# Editing a nanobody against an XRE family regulator

## The starting design

The starting design was a 120-residue nanobody (VHH) modelled against an XRE family transcriptional regulator from Bacteroidota. All structures and binding outcomes here were computed, not measured.

Target sequence: MESPSHLRHIGAMVKQAREYRGLSQEKLAENAALRRATIVDIELGKTNFEINTLVRIASALNFYLDVNLTPAD

Starting nanobody: QVQLVETGGGLVQAGGSLRLSCAASGNISSILSNGWFRQAPGKQRELVAAISRDGIKLYADSVKGRFTISRDNTKGSVYLQMNSLKPEDTAVYYCAAFVEGEDGYIKDYWGRGTQVTVSS

Structure prediction before any mutation:
């Protein structure tokens, strides 16, 4: 199974936010109570993470996560 | 290979609204994520809001519930609707795009910025 494109898109956003804060992957993982490898895999789009994991990352970066459903048509 | 131009800044009274626009040109199909950043005088630049290509959004706590980021996936245009503006929102606002390059390298592109001034 190839990685879904949304995982790659979200991963880039996480990397963008982390690098802007000047945090290493290790420091973000520490702040989010996650393993460093988890942060690495998320940023590369390699893992189907749970939504709560993304919420913890956003909180560790001092961001509010907003998810909306948009009609397809 | 991506050019970004911000518009919509200006002077507004506290409690007012502004809508910032970011026009993108060039290789917009390779954009993975967009963001709005701001920098106030004497302060470090901060990420205000980000949006993934699929529409997942992040907001700084300081703007939660007041600002909305959106993206037109066809044009690659990005918008920031700013409501209930406060003097502390005064800053130069920059639009950014994060692009997947060859070899998995991520490149960032920035606009020149647009001034937002909120008077009390």
């Amino acid at each position: 199974m190839e990685s879904p494109s949304h995982l790659r898109h979200i991963g880039a956003m996480v990397k963008q936010a982390r690098e802007y804060r000047g945090l290493s992957q290790e420091k973000l993982a520490e702040n989010a109570a996650l393993r460093r490898a988890t942060i690495v895999d998320i940023e590369l789009g390699k893992t189907n993470f749970e939504i709560n994991t993304l919420v913890r990352i956003a909180s560790a970066l001092n961001f509010y996560l907003d998810v909306n459903l948009t009609p397809a048509d | 290979q991506v050019q970004l131009v911000e518009t919509g800044g200006g002077l507004v009274q506290a409690g007012g609204s502004l809508r910032l626009s970011c026009a993108a040109s060039g290789n917009i199909s390779s954009i993975l994520s967009n963001g709005w950043f701001r920098q106030a005088p004497g302060k470090q630049r901060e990420l205000v809001a980000a949006i993934s290509r699929d529409g997942i959004k992040l907001y700084a706590d300081s703007v939660k519930g007041r600002f909305t980021i959106s993206r037109d996936n066809t044009k690659g245009s990005v918008y920031l609707q700013m409501n209930s503006l406060k003097p502390e929102d005064t800053a130069v606002y920059y639009c950014a795009a994060f692009v997947e390059g060859e070899d998995g390298y991520i490149k960032d592109y920035w606009g020149r910025g647009t001034q937002v001034t909120v008077s009390s």

Numbering runs sequentially along each chain and follows no antibody scheme.

The nanobody lay along a target helix, with CDR1 and CDR2 gathered around its His9 and Met13, and CDR3 against its Lys15 and Gln16. Framework residues, including Phe37 and Leu47, met target Tyr20. In CDR2, the backbone of Lys57 and Tyr59 hydrogen-bonded to that of a target strand at Asp66 and Tyr64.

## L32V

In the L32V variant, binding was predicted to be about as strong as in the starting design, which was retained. Leu32 in CDR1 had rested against target His9 and Ala12. The candidate could not be placed reliably, so whether the shorter valine kept those contacts was unclear.

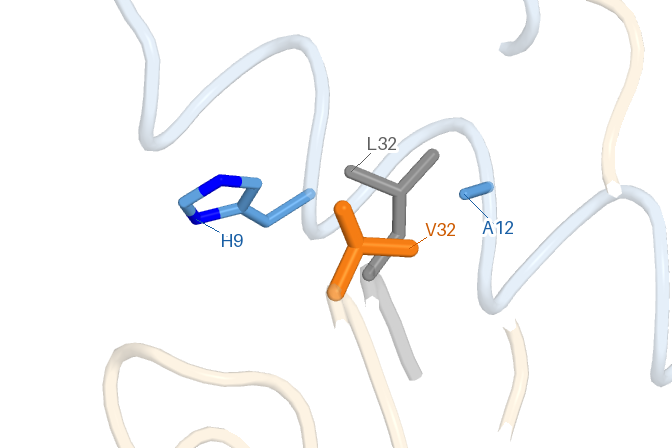
L32V beside target His9 and Ala12, with the old side chain gray, the new one orange and target residues blue. Dashes in these pictures mark polar contacts in a single prediction; some don't hold up in repeat predictions, and the text doesn't count them.

## R53S/Y59W

The modelled interface after R53S/Y59W was plausibly less stable. In CDR2, Arg53 had touched target His9, while Tyr59 lay against target Tyr64 and Asp66. Serine offers less surface and tryptophan needs more room, but without a dependable pose neither explanation could be checked.

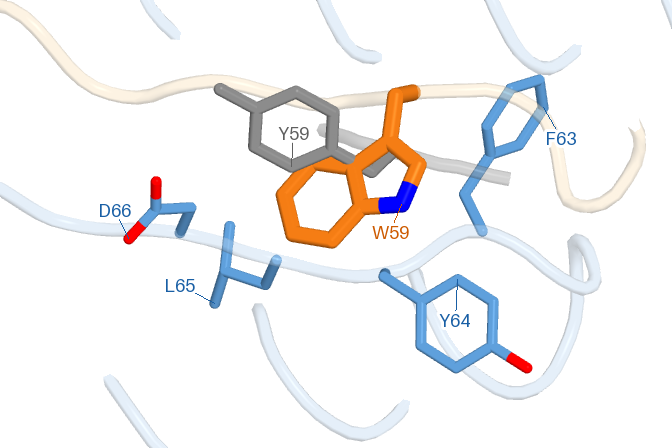
Y59W with target Phe63, Tyr64, Leu65 and Asp66.

## S33P

With S33P, predicted binding deteriorated relative to the starting design. Binder Ser33 had contacted target Met13, and the candidate's placement was uncertain. Proline removes both a hydroxyl and a backbone hydrogen-bond donor, and its rigid ring may have distorted CDR1.

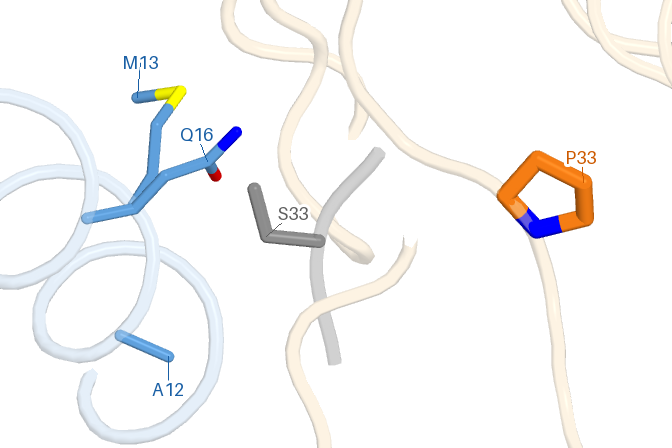
S33P laid onto the earlier pose, with target Ala12, Met13 and Gln16.

## Y105S/I106D

The Y105S/I106D variant was compared with the starting design. Its predicted binding was judged better, and both edits were kept. In CDR3, Ile106 had only leaned on target Lys15, whereas Asp106 formed a salt bridge with it. Binder position 105 made no lasting contact before or after. The new charge pair was thus the likelier cause, although the edits were not separated. Elsewhere, binder Asp61 replaced Tyr59 in packing against target Tyr64.

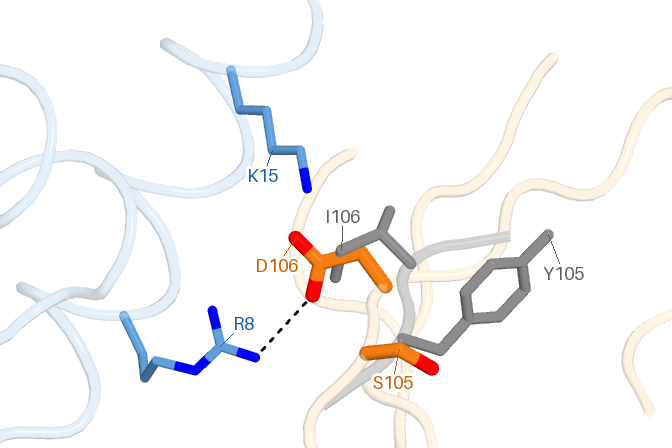
Y105S/I106D with target Arg8 and Lys15.

## I56P/F98M

In the I56P/F98M variant, computed binding was stronger than in the best design so far, and the pair was carried forward. Ile56 in CDR2 had reached target Ile10, Met13 and Val67; proline kept only Ile10, and binder Lys57 stopped packing against target Asp66. In CDR3, Phe98 had met target Gln16, while Met98 also reached Ala12 and Lys15. Flexible methionine may have fitted the helix better, or proline may have steadied its loop.

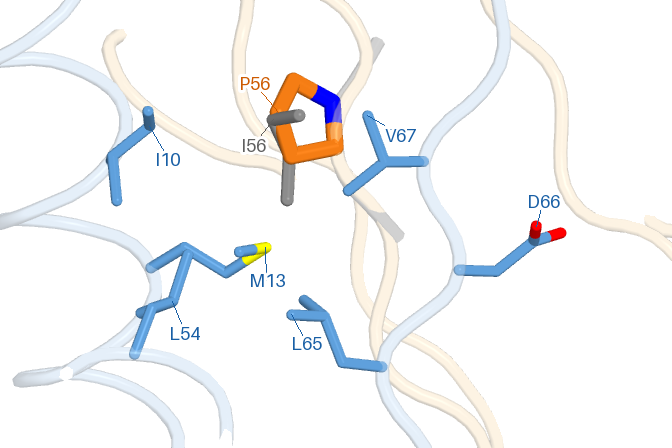
I56P with target residues including Ile10, Met13 and Val67.

## A50R/D54A

After A50R/D54A, the interface was predicted to be far less stable, and the pair was dropped. In CDR2, Ala50 had sat against target Met13, while Asp54 touched target His6 and hydrogen-bonded to His9. No trustworthy pose emerged. A long, charged arginine could have crowded the methionine, but this candidate alone could not distinguish that from the loss of aspartate.

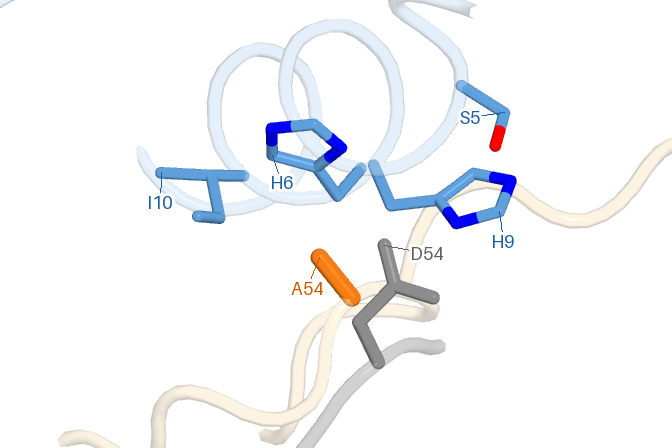
D54A overlaid on the earlier pose, with target Ser5, His6, His9 and Ile10.

## D108K

With D108K, predicted binding improved on the best design so far, and the edit was adopted. Asp108 in CDR3 had placed a negative charge near target Glu19; lysine formed a salt bridge there instead. Turning repulsion into attraction probably explained the gain, which came even though binder Ser52 lost contact with target His9, and binder Met98 with target Ala12.

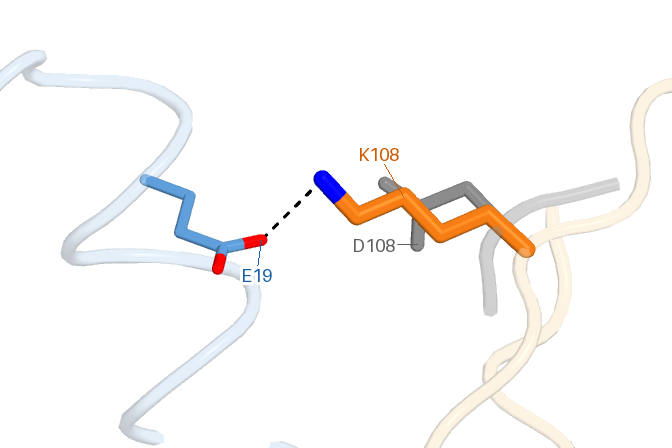
D108K with target Glu19.

## L32Y

The L32Y variant was set against the best design so far. Its modelled binding was judged far worse. Binder Leu32 had by now nestled among target Arg8, His9 and Ala12. Tyrosine's larger ring may not have fitted a site that had earlier tolerated valine, though no reliable pose was available to confirm this.

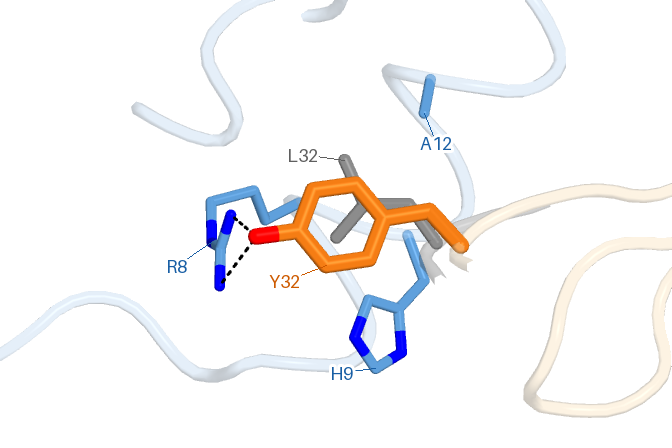
L32Y with target Arg8, His9 and Ala12.

## G35S/D106G

In the G35S/D106G variant, the hold on the target was predicted to be weaker. Gly35 in CDR1 had only grazed target Gln16, and serine added a hydrogen bond to it, but binder Ser33 lost its own bond to that residue. Binder Gly106 gave up the aspartate's salt bridges to target Arg8 and Lys15, and the packing of binder Leu32 and Met98 against those residues also disappeared. Losing the charge pairs seemed the likelier cost.

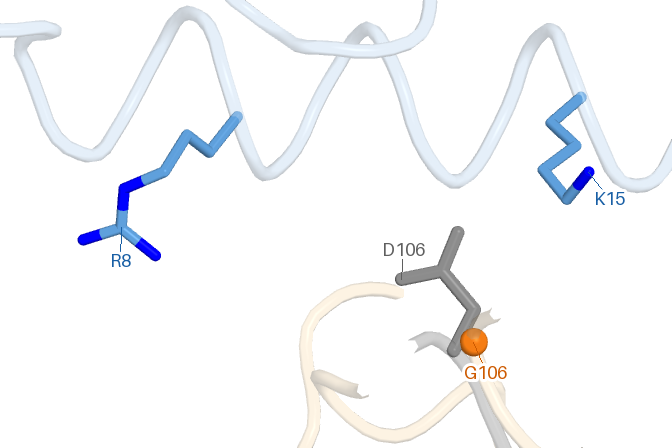
D106G with target Arg8 and Lys15.

## S33R/I51V

The computed interface after S33R/I51V was far less stable. Binder Ser33 had fitted against target Ala12 and Met13 while hydrogen-bonding to Gln16, whereas binder Ile51 scarcely reached Met13. The candidate had no convincing placement. Arginine's bulk so close to the helix was a reasonable suspect, but the valine could have contributed.

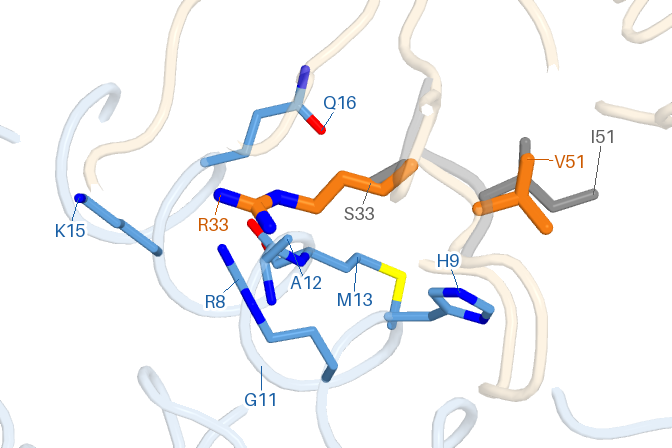
S33R/I51V superimposed on the earlier pose, with target residues including Ala12, Met13 and Gln16.

## S33F/E100Y

With S33F/E100Y, predicted binding deteriorated sharply. Binder Phe33 covered target Ala12, Met13 and Gln16 but lacked serine's hydrogen bond. In CDR3, Glu100 had formed a salt bridge with target Arg8, while tyrosine found no consistent partner. Binder Leu32, Phe37 and Leu47 also lost contact with target Arg8, Tyr20 and Ala17, respectively, suggesting a disturbance that extended to the framework.

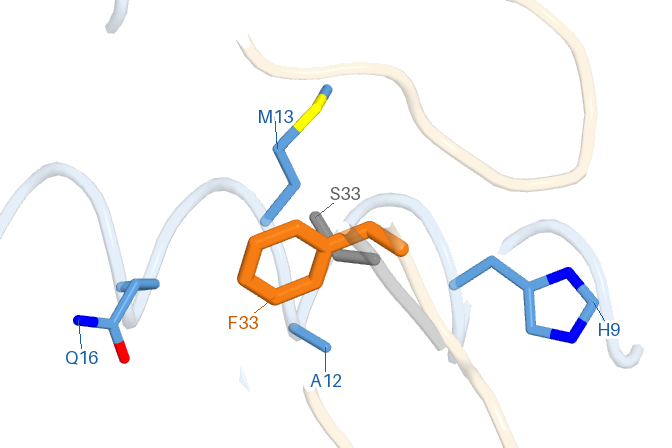
S33F with target His9, Ala12, Met13 and Gln16.

## S52A/D54A

The S52A/D54A variant was weighed against the best design so far. Its predicted binding was judged better, and both edits were kept. In CDR2, Ala52 retained serine's contacts with target Ile10 and Met13 and added His9. Binder Ala54 still touched target His6 and His9, with a backbone hydrogen bond to His9 replacing the aspartate's. Binder Pro56 also reached target Val67.

Small nonpolar side chains may have let the loop settle against this partly hydrophobic patch. The result also pointed to A50R as the likelier problem in A50R/D54A.

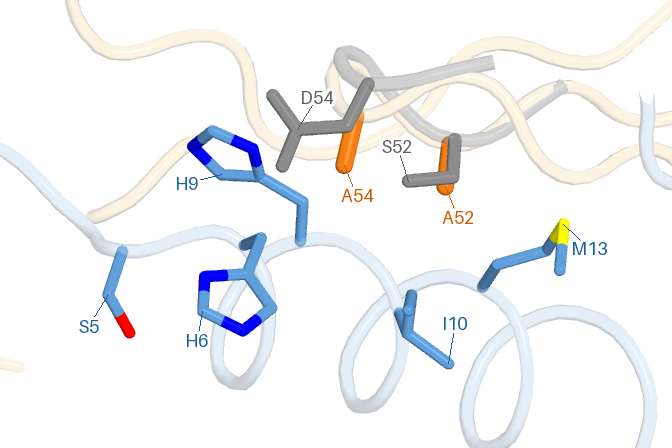
S52A/D54A with target residues including His6, His9, Ile10 and Met13.

## D106R/K108G

In the D106R/K108G variant, modelled binding was weaker than in the best design so far. Binder Arg106 lay against target Lys15 and hydrogen-bonded to the backbone of target Glu43, but the salt bridges to Arg8 and Lys15 were gone. Binder Gly108 likewise lost the bridge to target Glu19. The new contacts apparently could not replace complementary charges.

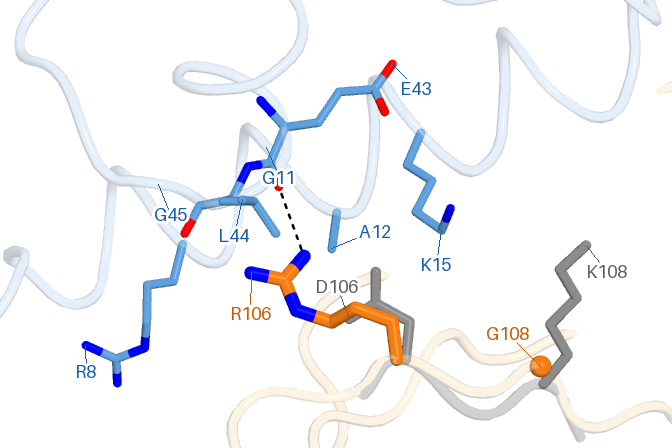
D106R/K108G with target residues including Arg8, Lys15 and Glu43.

## R53T/K57Y

The predicted interface after R53T/K57Y was plausibly less stable. Binder Thr53 kept arginine's contact with target His9 and added a hydrogen bond. Binder Tyr57 preserved the backbone bond to target Asp66 and added packing there. However, binder Ala54 lost its hold on target His6 and His9, which may have outweighed those gains.

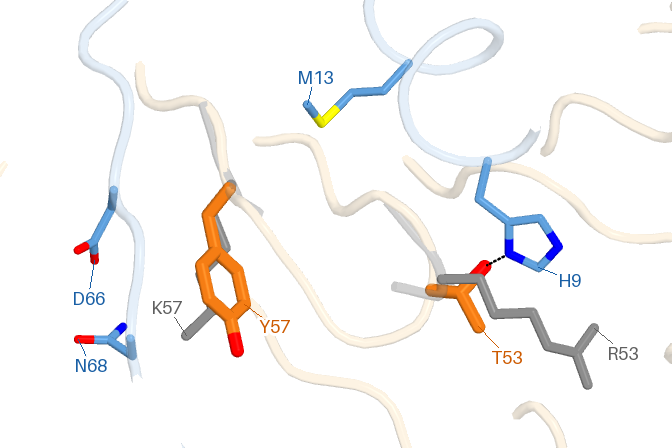
R53T/K57Y with target His9, Met13, Asp66 and Asn68.

## S33F/Y59F

With S33F/Y59F, computed binding deteriorated relative to the best design so far. Binder Phe59 kept tyrosine's contacts with the target strand, while binder Phe33 again traded the hydrogen bond to target Gln16 for packing. Despite new hydrogen bonds elsewhere, binder Leu32, Phe37 and Leu47 lost contact with target His9, Tyr20 and Ala17, respectively. Both S33F candidates shared those framework losses, which implicated the ring without isolating it.

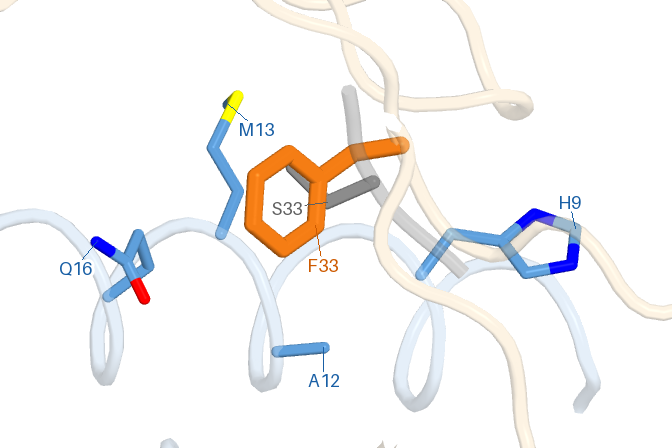
S33F beside target His9, Ala12, Met13 and Gln16.

## R53H/P56I

The R53H/P56I variant was compared with the best design so far. Its expected binding was judged worse. Binder position 53 switched from target His9 to His6. Binder Ile56 regained target Met13, and binder Gly55 made a backbone hydrogen bond with target Asn68. As in R53T/K57Y, though, binder Ala54 lost both target histidines, suggesting that Arg53 had helped position this turn.

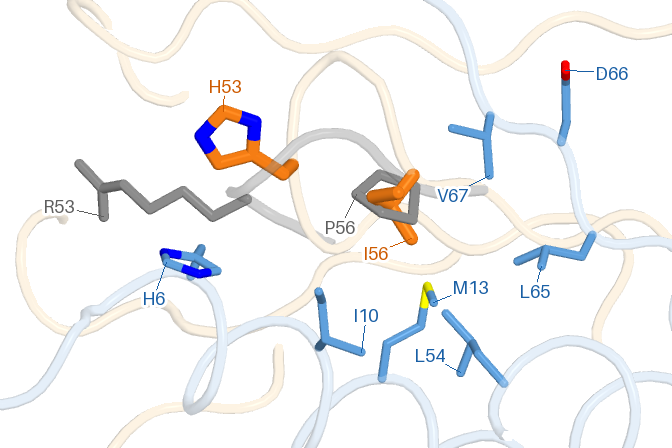
R53H/P56I with target residues including His6, Ile10, Met13 and Val67.

## G35R

In the G35R variant, binding was predicted to be far weaker. Binder Gly35 had only brushed target Gln16, and the candidate could not be positioned with confidence. That slight contact did not explain so large a loss; there may simply have been no room for arginine.

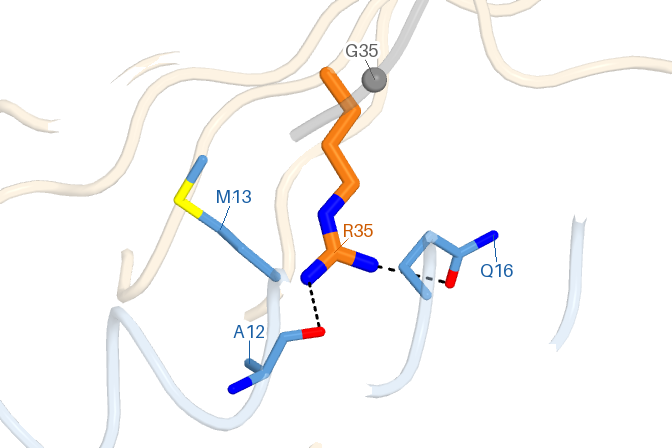
G35R with target Ala12, Met13 and Gln16.

## The final design

The best design overall was the S52A/D54A candidate, which carried S52A/D54A/I56P/F98M/Y105S/I106D/D108K in all. It was predicted to bind far better than the start, with a confidently modelled interface.

Final nanobody: QVQLVETGGGLVQAGGSLRLSCAASGNISSILSNGWFRQAPGKQRELVAAIARAGPKLYADSVKGRFTISRDNTKGSVYLQMNSLKPEDTAVYYCAAMVEGEDGSDKKYWGRGTQVTVSS

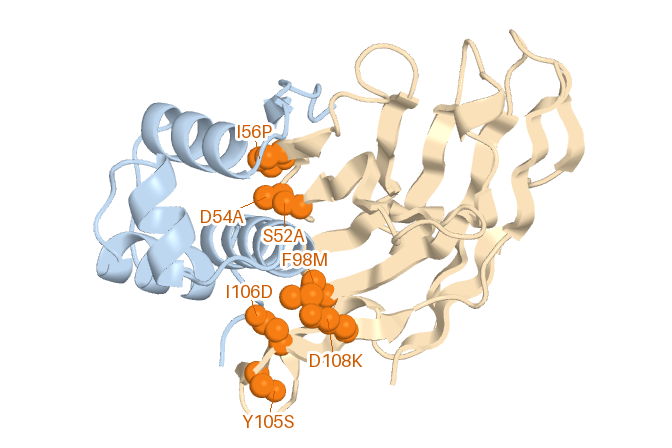
The final complex, with the target pale blue, the binder pale orange and side chains that differ from the start as orange spheres.

## What this target wants from a binder

The predictions favored CDR3 charges that complemented the target helix: acidic Glu100 and Asp106 facing target Arg8, Asp106 also facing target Lys15, and Lys108 facing target Glu19. Only the last was isolated by a single edit. Nearby, flexible binder Met98 covered target Lys15 and Gln16.

Around target His9, Ile10 and Met13, they favored compact CDR2 residues: alanine at 50, 52 and 54 and proline at 56, with Arg53 retained. In CDR1 they favored an aliphatic residue at 32, glycine at 35 and a serine at 33 that could hydrogen-bond to target Gln16. Binder Phe37, Leu47 and Leu58, never edited, supplied hydrophobic contacts around target Tyr20 and Phe63, while the backbone at binder positions 57 and 59 paired with the target strand.

The predictions disfavored tyrosine at binder position 32, proline at 33 and arginine at 35. On the less direct evidence of paired edits, they also argued against bulk at 33 or 50, replacing Arg53, and giving up the CDR3 salt bridges, even for new contacts elsewhere.